# Side chains at the interface of a minibinder and a tetraphosphatase

The target is bis(5'-nucleosyl)-tetraphosphatase [asymmetrical], from Ecdysozoa.

Target sequence: MVVKAAGLVIYRKLAGKIEFLLLQASYPPHHWTPPKGHVDPGEDEWQAAIRETKEEANITKEQLTIHEDCHETLFYEAKGKPKSVKYWLAKLNNPDDVQLSHEHQNWKWCELEDAIKIADYAEMGSLLRKFSAFLAGF

Starting binder sequence: NLSPEDRAALYELGDVYESAMSYLRRTAEFARAGAPRELIEEAIRLFLEEMENVMEMEYEFAQRRARAAQQ

Here is the predicted structure of the unmutated complex.
């Protein structure tokens, strides 16, 4: 039984640069991820990704262009529980400020190499490179 | 400088901590919605299990860092 989560890798284009959104957890170790969270009973990964983005960053589906054909699932295990997080790539069409819930204490818009460094997780870094390559071909 | 193993451990700790908070939020949402008692109790059980995991993982990480600092 896999514990499923989903999220959106959100980017914006600002001054000709592509920047990705990362949120910093309020709880130790204060790591940085895109908006994400558990799939709740009665929803699928797509619904969870959109709901969690609104809950964690106050960004609604209407503000986004979600690239439905650009997605990646990270698989890992924590304390013997298999887990997955599915991410879609999404463009924020009009840059509005992020509004955080209590679960996050900061946010940052990062160019690719900074996003990889700040996320500080090899599989997320690989995912960000794949999504960046998708954008170069899009 | 964190080793690759330390970096993986921090990711896992953060994930388990977020999982715990997600189960706590689910508990509150179920209670507010008047969900069946069994769903509320399961969410609480999952929360408590994950918090125990967080405490164990924090201790193990701190011990690894203390050893690294002695070198």
């Amino acid at each position: 039984m896999v514990v499923k989560a989903a999220g959106l890798v959100i980017y914006r284009k600002l001054a000709g640069k592509i920047e990705f959104l990362l949120l910093q957890a309020s709880y130790p170790p204060h790591h940085w991820t895109p908006p994400k969270g558990h799939v709740d009973p009665g929803e699928d990964e797509w619904q969870a990704a959109i709901r969690e983005t609104k809950e964690e960053a106050n960004i609604t589906k209407e503000q986004l262009t979600i690239h439905e054909d650009c997605h990646e699932t990270l698989f890992y295990e924590a304390k013997g529980k298999p887990k997955s997080v599915k991410y879609w790539l999404a463009k924020l069409n009009n840059p509005d400020d992020v509004q955080l819930s209590h679960e996050h204490q900061n946010w940052k818009w990062c160019e690719l190499e900074d996003a990889i460094k700040i996320a500080d997780y090899a599989e997320m870094g690989s995912l960000l490179r794949k999504f960046s390559a998708f954008l170069a071909g899009f | 400088n964190l080793s690759p193993e330390d970096r993986a451990a921090l990711y896992e700790l953060g994930d388990v901590y977020e999982s715990a908070m997600s189960y706590l939020r689910r508990t509150a949402e179920f209670a507010r919605a008047g969900a069946p008692r069994e769903l509320i109790e399961e969410a609480i059980r999952l929360f408590l299990e994950e918090m125990e995991n967080v405490m164990e993982m924090e201790y193990e990480f701190a011990q690894r860092r203390a050893r690294a600092a002695q070198q």

Every structure and outcome here reflects a computed view of the interface, not a laboratory measurement.

## Near target Lys79, His38 and Pro41

Step 1 puts aspartate in place of Glu56, on the binder's second helix. The variant is predicted to bind about as strongly as the parent, meaning the best design so far, here the starting sequence. The shorter acid still forms a salt bridge with target Lys79, so either length seems to serve. Only improvements are carried forward, and the parent stands.

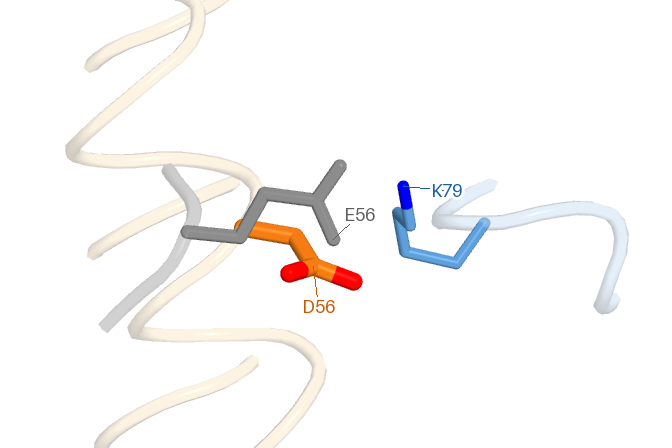
Aspartate (orange) in place of binder Glu56 (gray), with target Lys79 (blue). Throughout, dashed lines are the polar contacts of just the one model drawn; the text goes by what most predictions agree on, which may be fewer bonds.

Step 2 introduces glutamine in place of Ser19, on the binder's first helix, and predicted affinity falls. Serine only grazes target His38 and Lys83. A longer side chain may not fit there, but the variant has no reliably modelled binding position, so its contacts cannot confirm this.

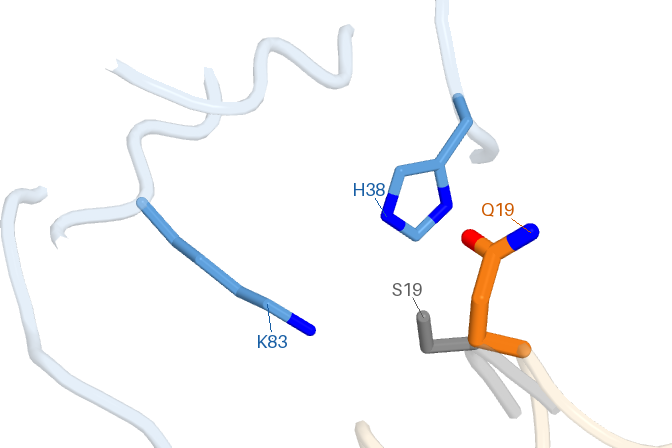
Glutamine in place of binder Ser19, with target His38 and Lys83.

In step 3, tyrosine in place of Phe30 is a neutral change for predicted binding. Either ring, on helix 1, just brushes target Pro41, and the added hydroxyl finds no partner on the target.

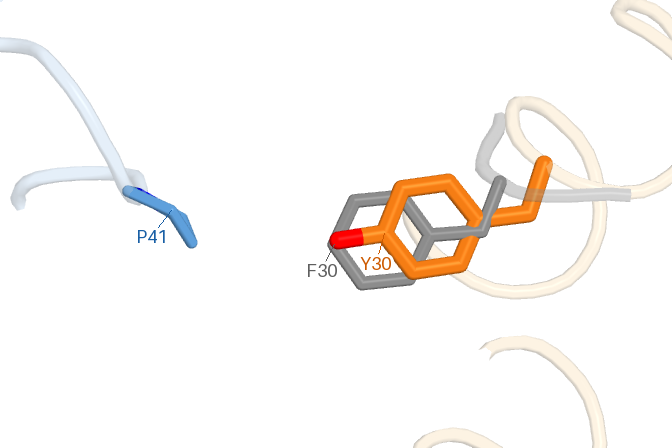
Tyrosine in place of binder Phe30, with target Pro41.

Step 4 puts tyrosine in place of Arg26, and modelled binding is weaker than in the parent. From helix 1, the arginine pairs with Asp40 and rests against Pro41 in a target loop. Losing its positive charge is a plausible cause, though the variant's placement is too uncertain to show what tyrosine does instead.

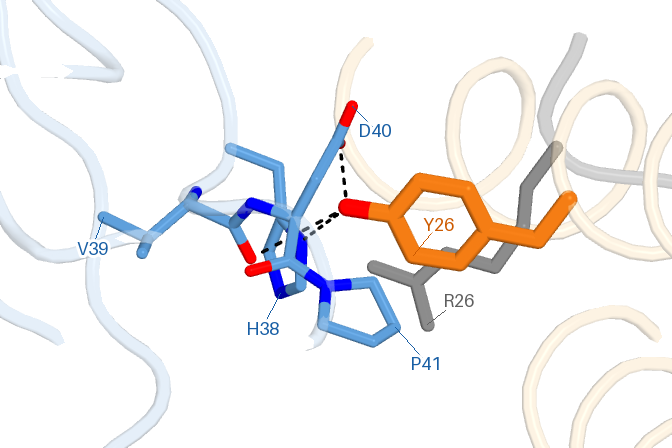
Tyrosine in place of binder Arg26, with target His38, Val39, Asp40 and Pro41.

## Along the binder's first helix

With valine in place of Tyr11 in step 5, computed affinity drops. The tyrosine lies against target Tyr76 and Tyr121, while the valine variant yields no dependable complex. A small, branched side chain offers less surface to those rings and suits a helix poorly, but this result alone does not establish a need for tyrosine.

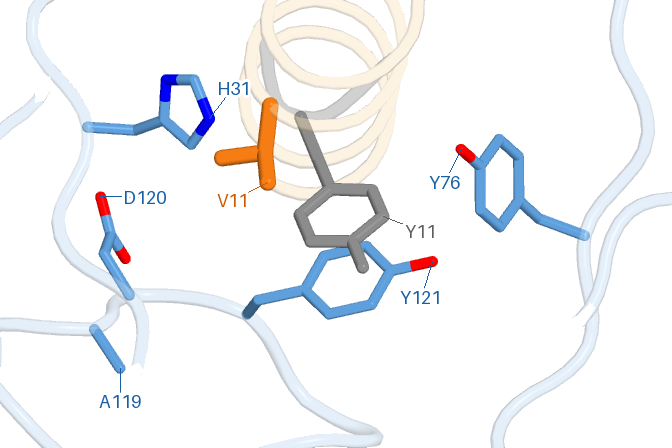
Valine in place of binder Tyr11, with target His31, Tyr76 and Tyr121.

In step 6, tyrosine in place of Arg25 makes little difference to predicted binding. Salt bridges with target Glu52 and Glu103 give way to packing against Glu103, and binder Ser22 loses its packing with target His38. Either the ring compensates, or the bridges contribute little.

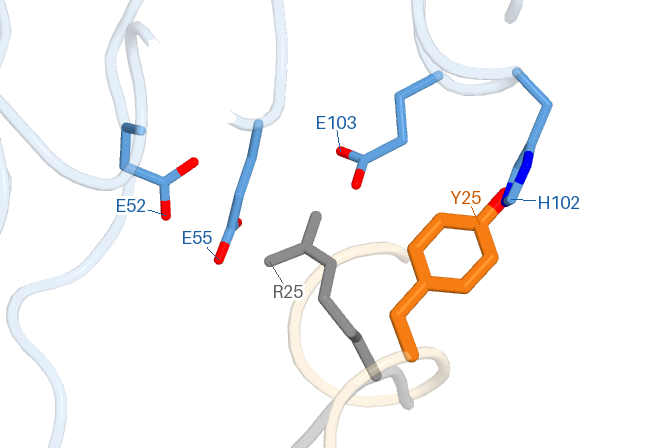
Tyrosine in place of binder Arg25, with target Glu52, Glu55 and Glu103.

Step 7 puts alanine in place of Ser22, and binding is expected to be about as strong as in the parent. Serine hydrogen-bonds to target His38 and sits against it, whereas alanine hardly reaches it. Elsewhere, binder Tyr11 gains contact with target Thr33, and binder Arg25 loses its bridge to target Glu52. The hydroxyl appears dispensable.

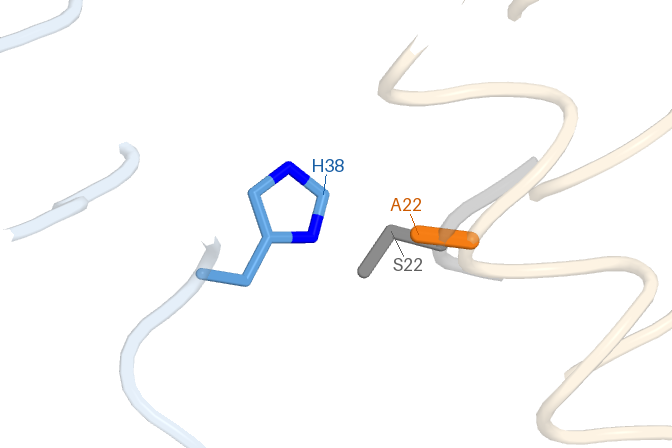
Alanine in place of binder Ser22, with target His38.

With alanine in place of Arg25 in step 8, predicted affinity holds steady. The bridges to target Glu52 and Glu103 vanish, leaving a faint touch on Glu103. Binder Ser22 also loses its packing with target His38, and binder Glu50 its bridge to target Lys81. Alanine has no ring to compensate, so the arginine's bridges probably add little, as is common for ion pairs exposed to water.

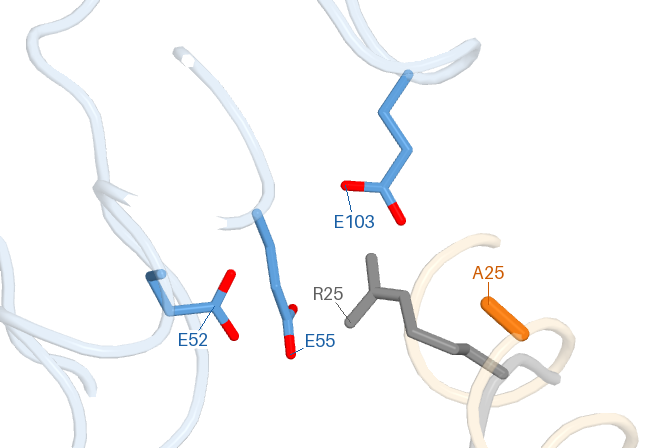
Alanine in place of binder Arg25, with target Glu52, Glu55 and Glu103.

## Facing target Asp40 and Glu55

In step 9, arginine in place of Glu29 is a large improvement for predicted binding. The glutamate, on helix 1, holds a negative charge close to target Asp40 and Glu55. Arginine forms salt bridges with these acids and packs against target Glu55 and Arg51, despite sharing the latter's charge. Turning repulsion into attraction is the likely source of the gain.

Contacts also shift elsewhere. Binder Glu12 meets target Ala78 and the backbone of Lys79, and binder Arg25 pairs with target Glu56. The bridges from binder Asp15 to target Lys36 and from binder Glu50 to target Lys83 are lost. This variant becomes the parent.

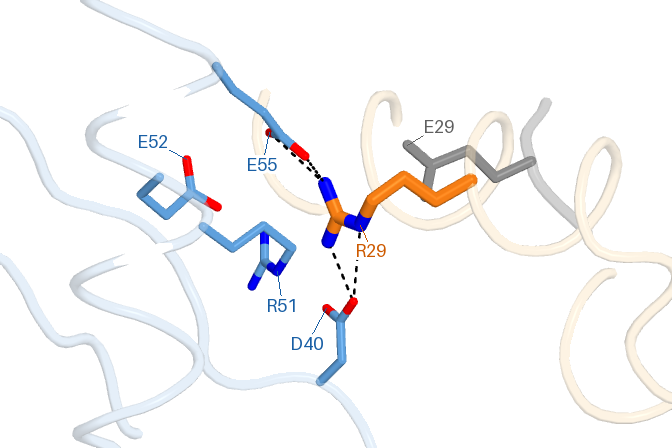
Arginine in place of binder Glu29, with target Asp40, Arg51 and Glu55.

Step 10 puts tyrosine in place of Arg29, and the predicted hold on the target is weaker than in the parent. Tyrosine keeps no lasting contact, so the bridges to target Asp40 and Glu55 go. Binder Ser19 also loses a hydrogen bond to target His38, and binder Phe30 its packing with Asp40. The position seems to reward a positive charge, beyond the mere absence of an acid. Arg29 stays.

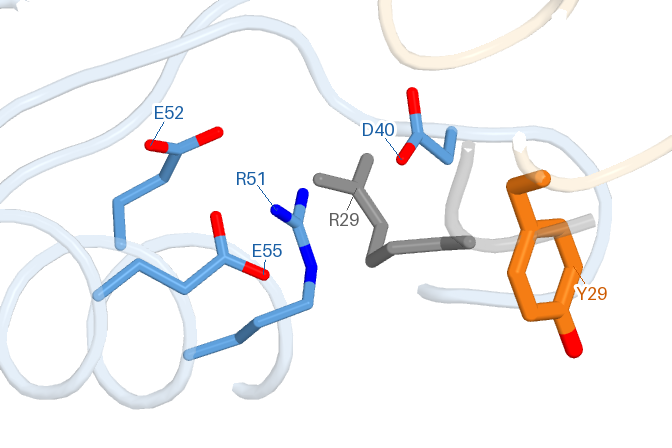
Tyrosine in place of binder Arg29, with target Asp40, Arg51 and Glu55.

## Around target His31, Lys36 and Tyr76

With leucine in place of Asp15 in step 11, modelled affinity is about unchanged. The aspartate, on helix 1, packs against and hydrogen-bonds to target Tyr76 and pairs with target Lys83. Leucine lies against target Tyr76 and Ala78, while binder Ser19 picks up a hydrogen bond to Lys83. These contacts may offset the lost polar ones.

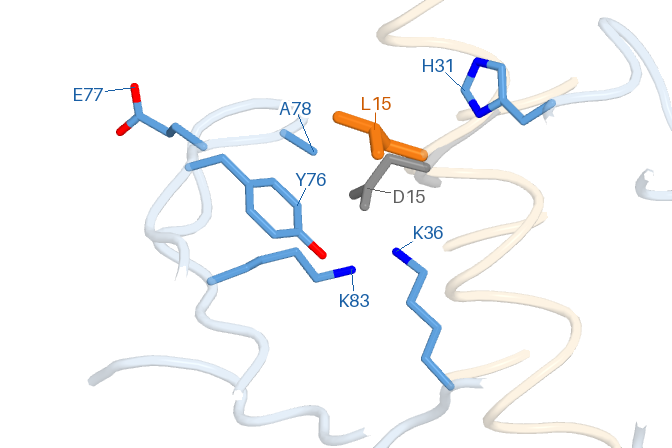
Leucine in place of binder Asp15, with target Tyr76, Ala78 and Lys83.

In step 12, proline in place of Tyr11 is neutral for computed binding. In this parent the tyrosine touches target His31 and Tyr121, and proline makes no consistent contact. Binder Arg7 also loses its bridge to target Asp120, and binder Met57 its packing with target Lys79. The contacts do not explain why proline, usually a helix breaker, is tolerated when valine is not. Perhaps Arg29, absent in step 5, makes this end of the helix less important.

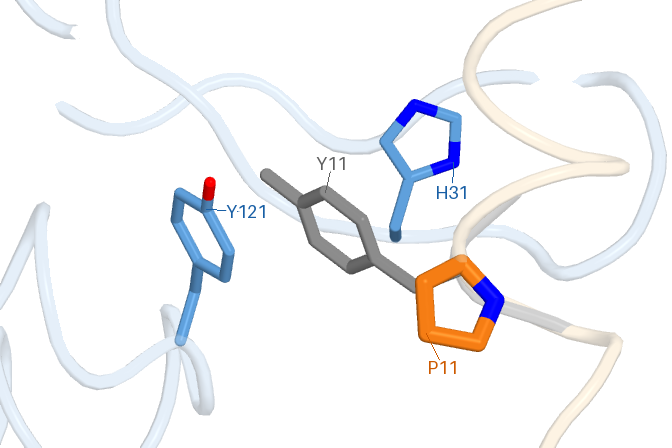
Proline in place of binder Tyr11, with target His31 and Tyr121.

Step 13 puts glutamate in place of Asp15, and the variant is predicted to bind more weakly than the parent. The longer acid keeps its contacts with target Tyr76, but leaves target Lys83 for Lys36 and hydrogen-bonds to target His31. Binder Glu18 now lies near the like charge of target Glu56. Leucine also gives up the Lys83 bridge, without penalty, so the cost more plausibly comes from crowding acids around Lys36.

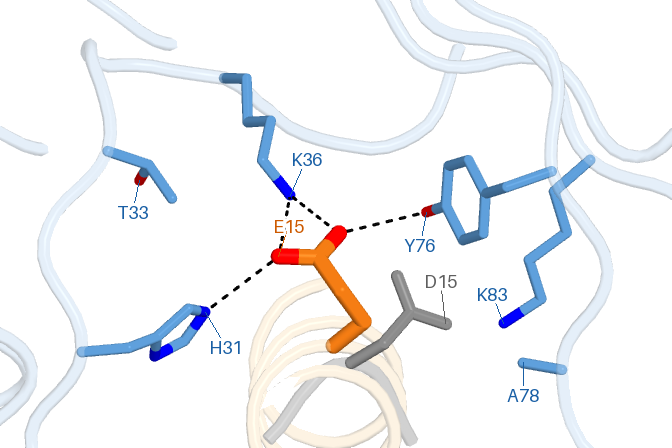
Glutamate in place of binder Asp15, with target His31, Lys36, Tyr76 and Lys83.

With aspartate in place of Glu18 in step 14, predicted affinity rises. The glutamate, on helix 1, rests against target Tyr27 and pairs with target Lys36. Aspartate keeps that bridge, hydrogen-bonds to target Tyr27 and His31, and packs against His31.

Binder Leu13 and Val16 gain contact with target Pro29 and Lys79, respectively. The backbone of binder Gly14 hydrogen-bonds to His31, although binder Tyr11 loses contact with that histidine. The shorter acid may let the helix settle more snugly. This variant becomes the parent.

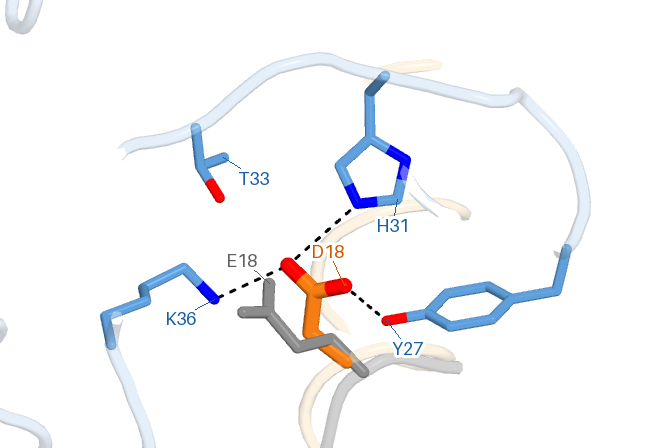
Aspartate in place of binder Glu18, with target Tyr27, His31 and Lys36.

## The target loops at Lys79 and Glu103

In step 15, aspartate in place of Met57 is a neutral change for predicted binding. On helix 2, packing against target Lys79 becomes a salt bridge with it. Binder Leu13 gains contact with target Pro28, but binder Glu12, Gly14 and Val16 lose contacts with target Ala78, His31 and Lys79, respectively. Gains and losses appear to cancel, and Met57 stays.

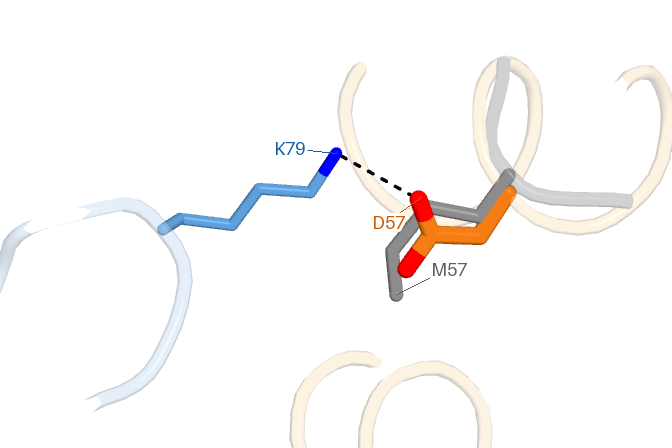
Aspartate in place of binder Met57, with target Lys79.

Step 16 puts glutamate in place of Arg25, and modelled binding is about as strong as in the parent. The arginine pairs with target Glu52, Glu55, Glu56 and Glu103. Glutamate forfeits those bridges and sits against Glu103 despite their like charges. The contacts would suggest a penalty, yet the outcome agrees with tyrosine and alanine here: a well-connected residue need not be an important one.

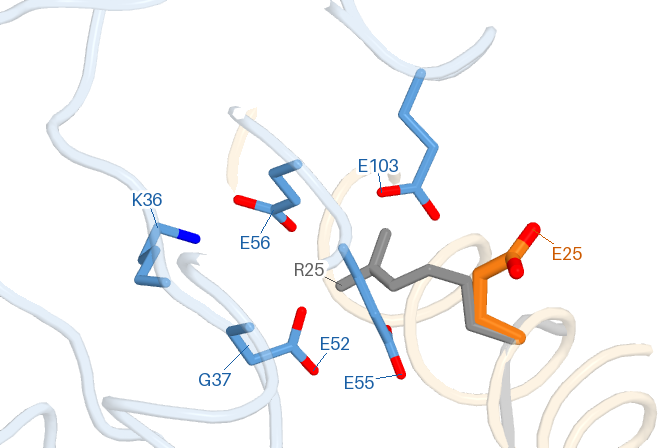
Glutamate in place of binder Arg25, with target Glu52, Glu55, Glu56 and Glu103.

## The interface as a whole

The best design of the series carries Asp18 and Arg29, and is predicted to bind far better than the starting binder.

Final binder sequence: NLSPEDRAALYELGDVYDSAMSYLRRTARFARAGAPRELIEEAIRLFLEEMENVMEMEYEFAQRRARAAQQ

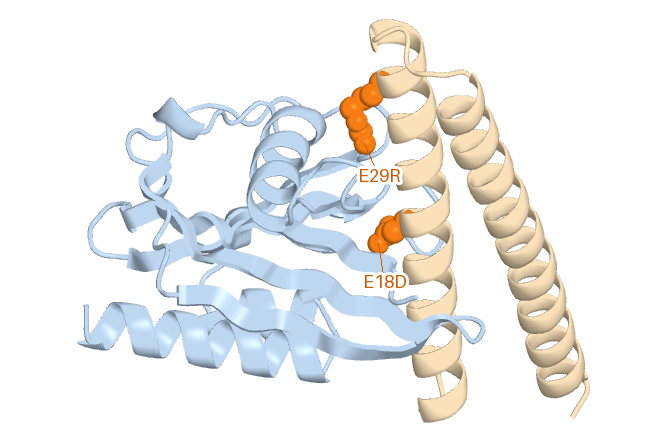
The final complex, with the target in pale blue, the binder in pale orange, and binder Asp18 and Arg29 as orange spheres.

The predictions favor a binder anchored through helix 1. The clearest preference is for arginine at position 29, facing target Asp40 and Glu55. Next comes a short acid at 18, among target Tyr27, His31 and Lys36. They also favor keeping Arg26 beside target Asp40 and a small residue at 19, though each rests on a single substitution.

Binder positions 22, 25, 30, 56 and 57 tolerate the alternatives tried, and position 15 accepts aspartate or leucine. By these predictions, the choices to avoid are glutamate or tyrosine at 29, glutamate at 15 or 18, tyrosine at 26, glutamine at 19 and, at least in the starting binder, valine at 11.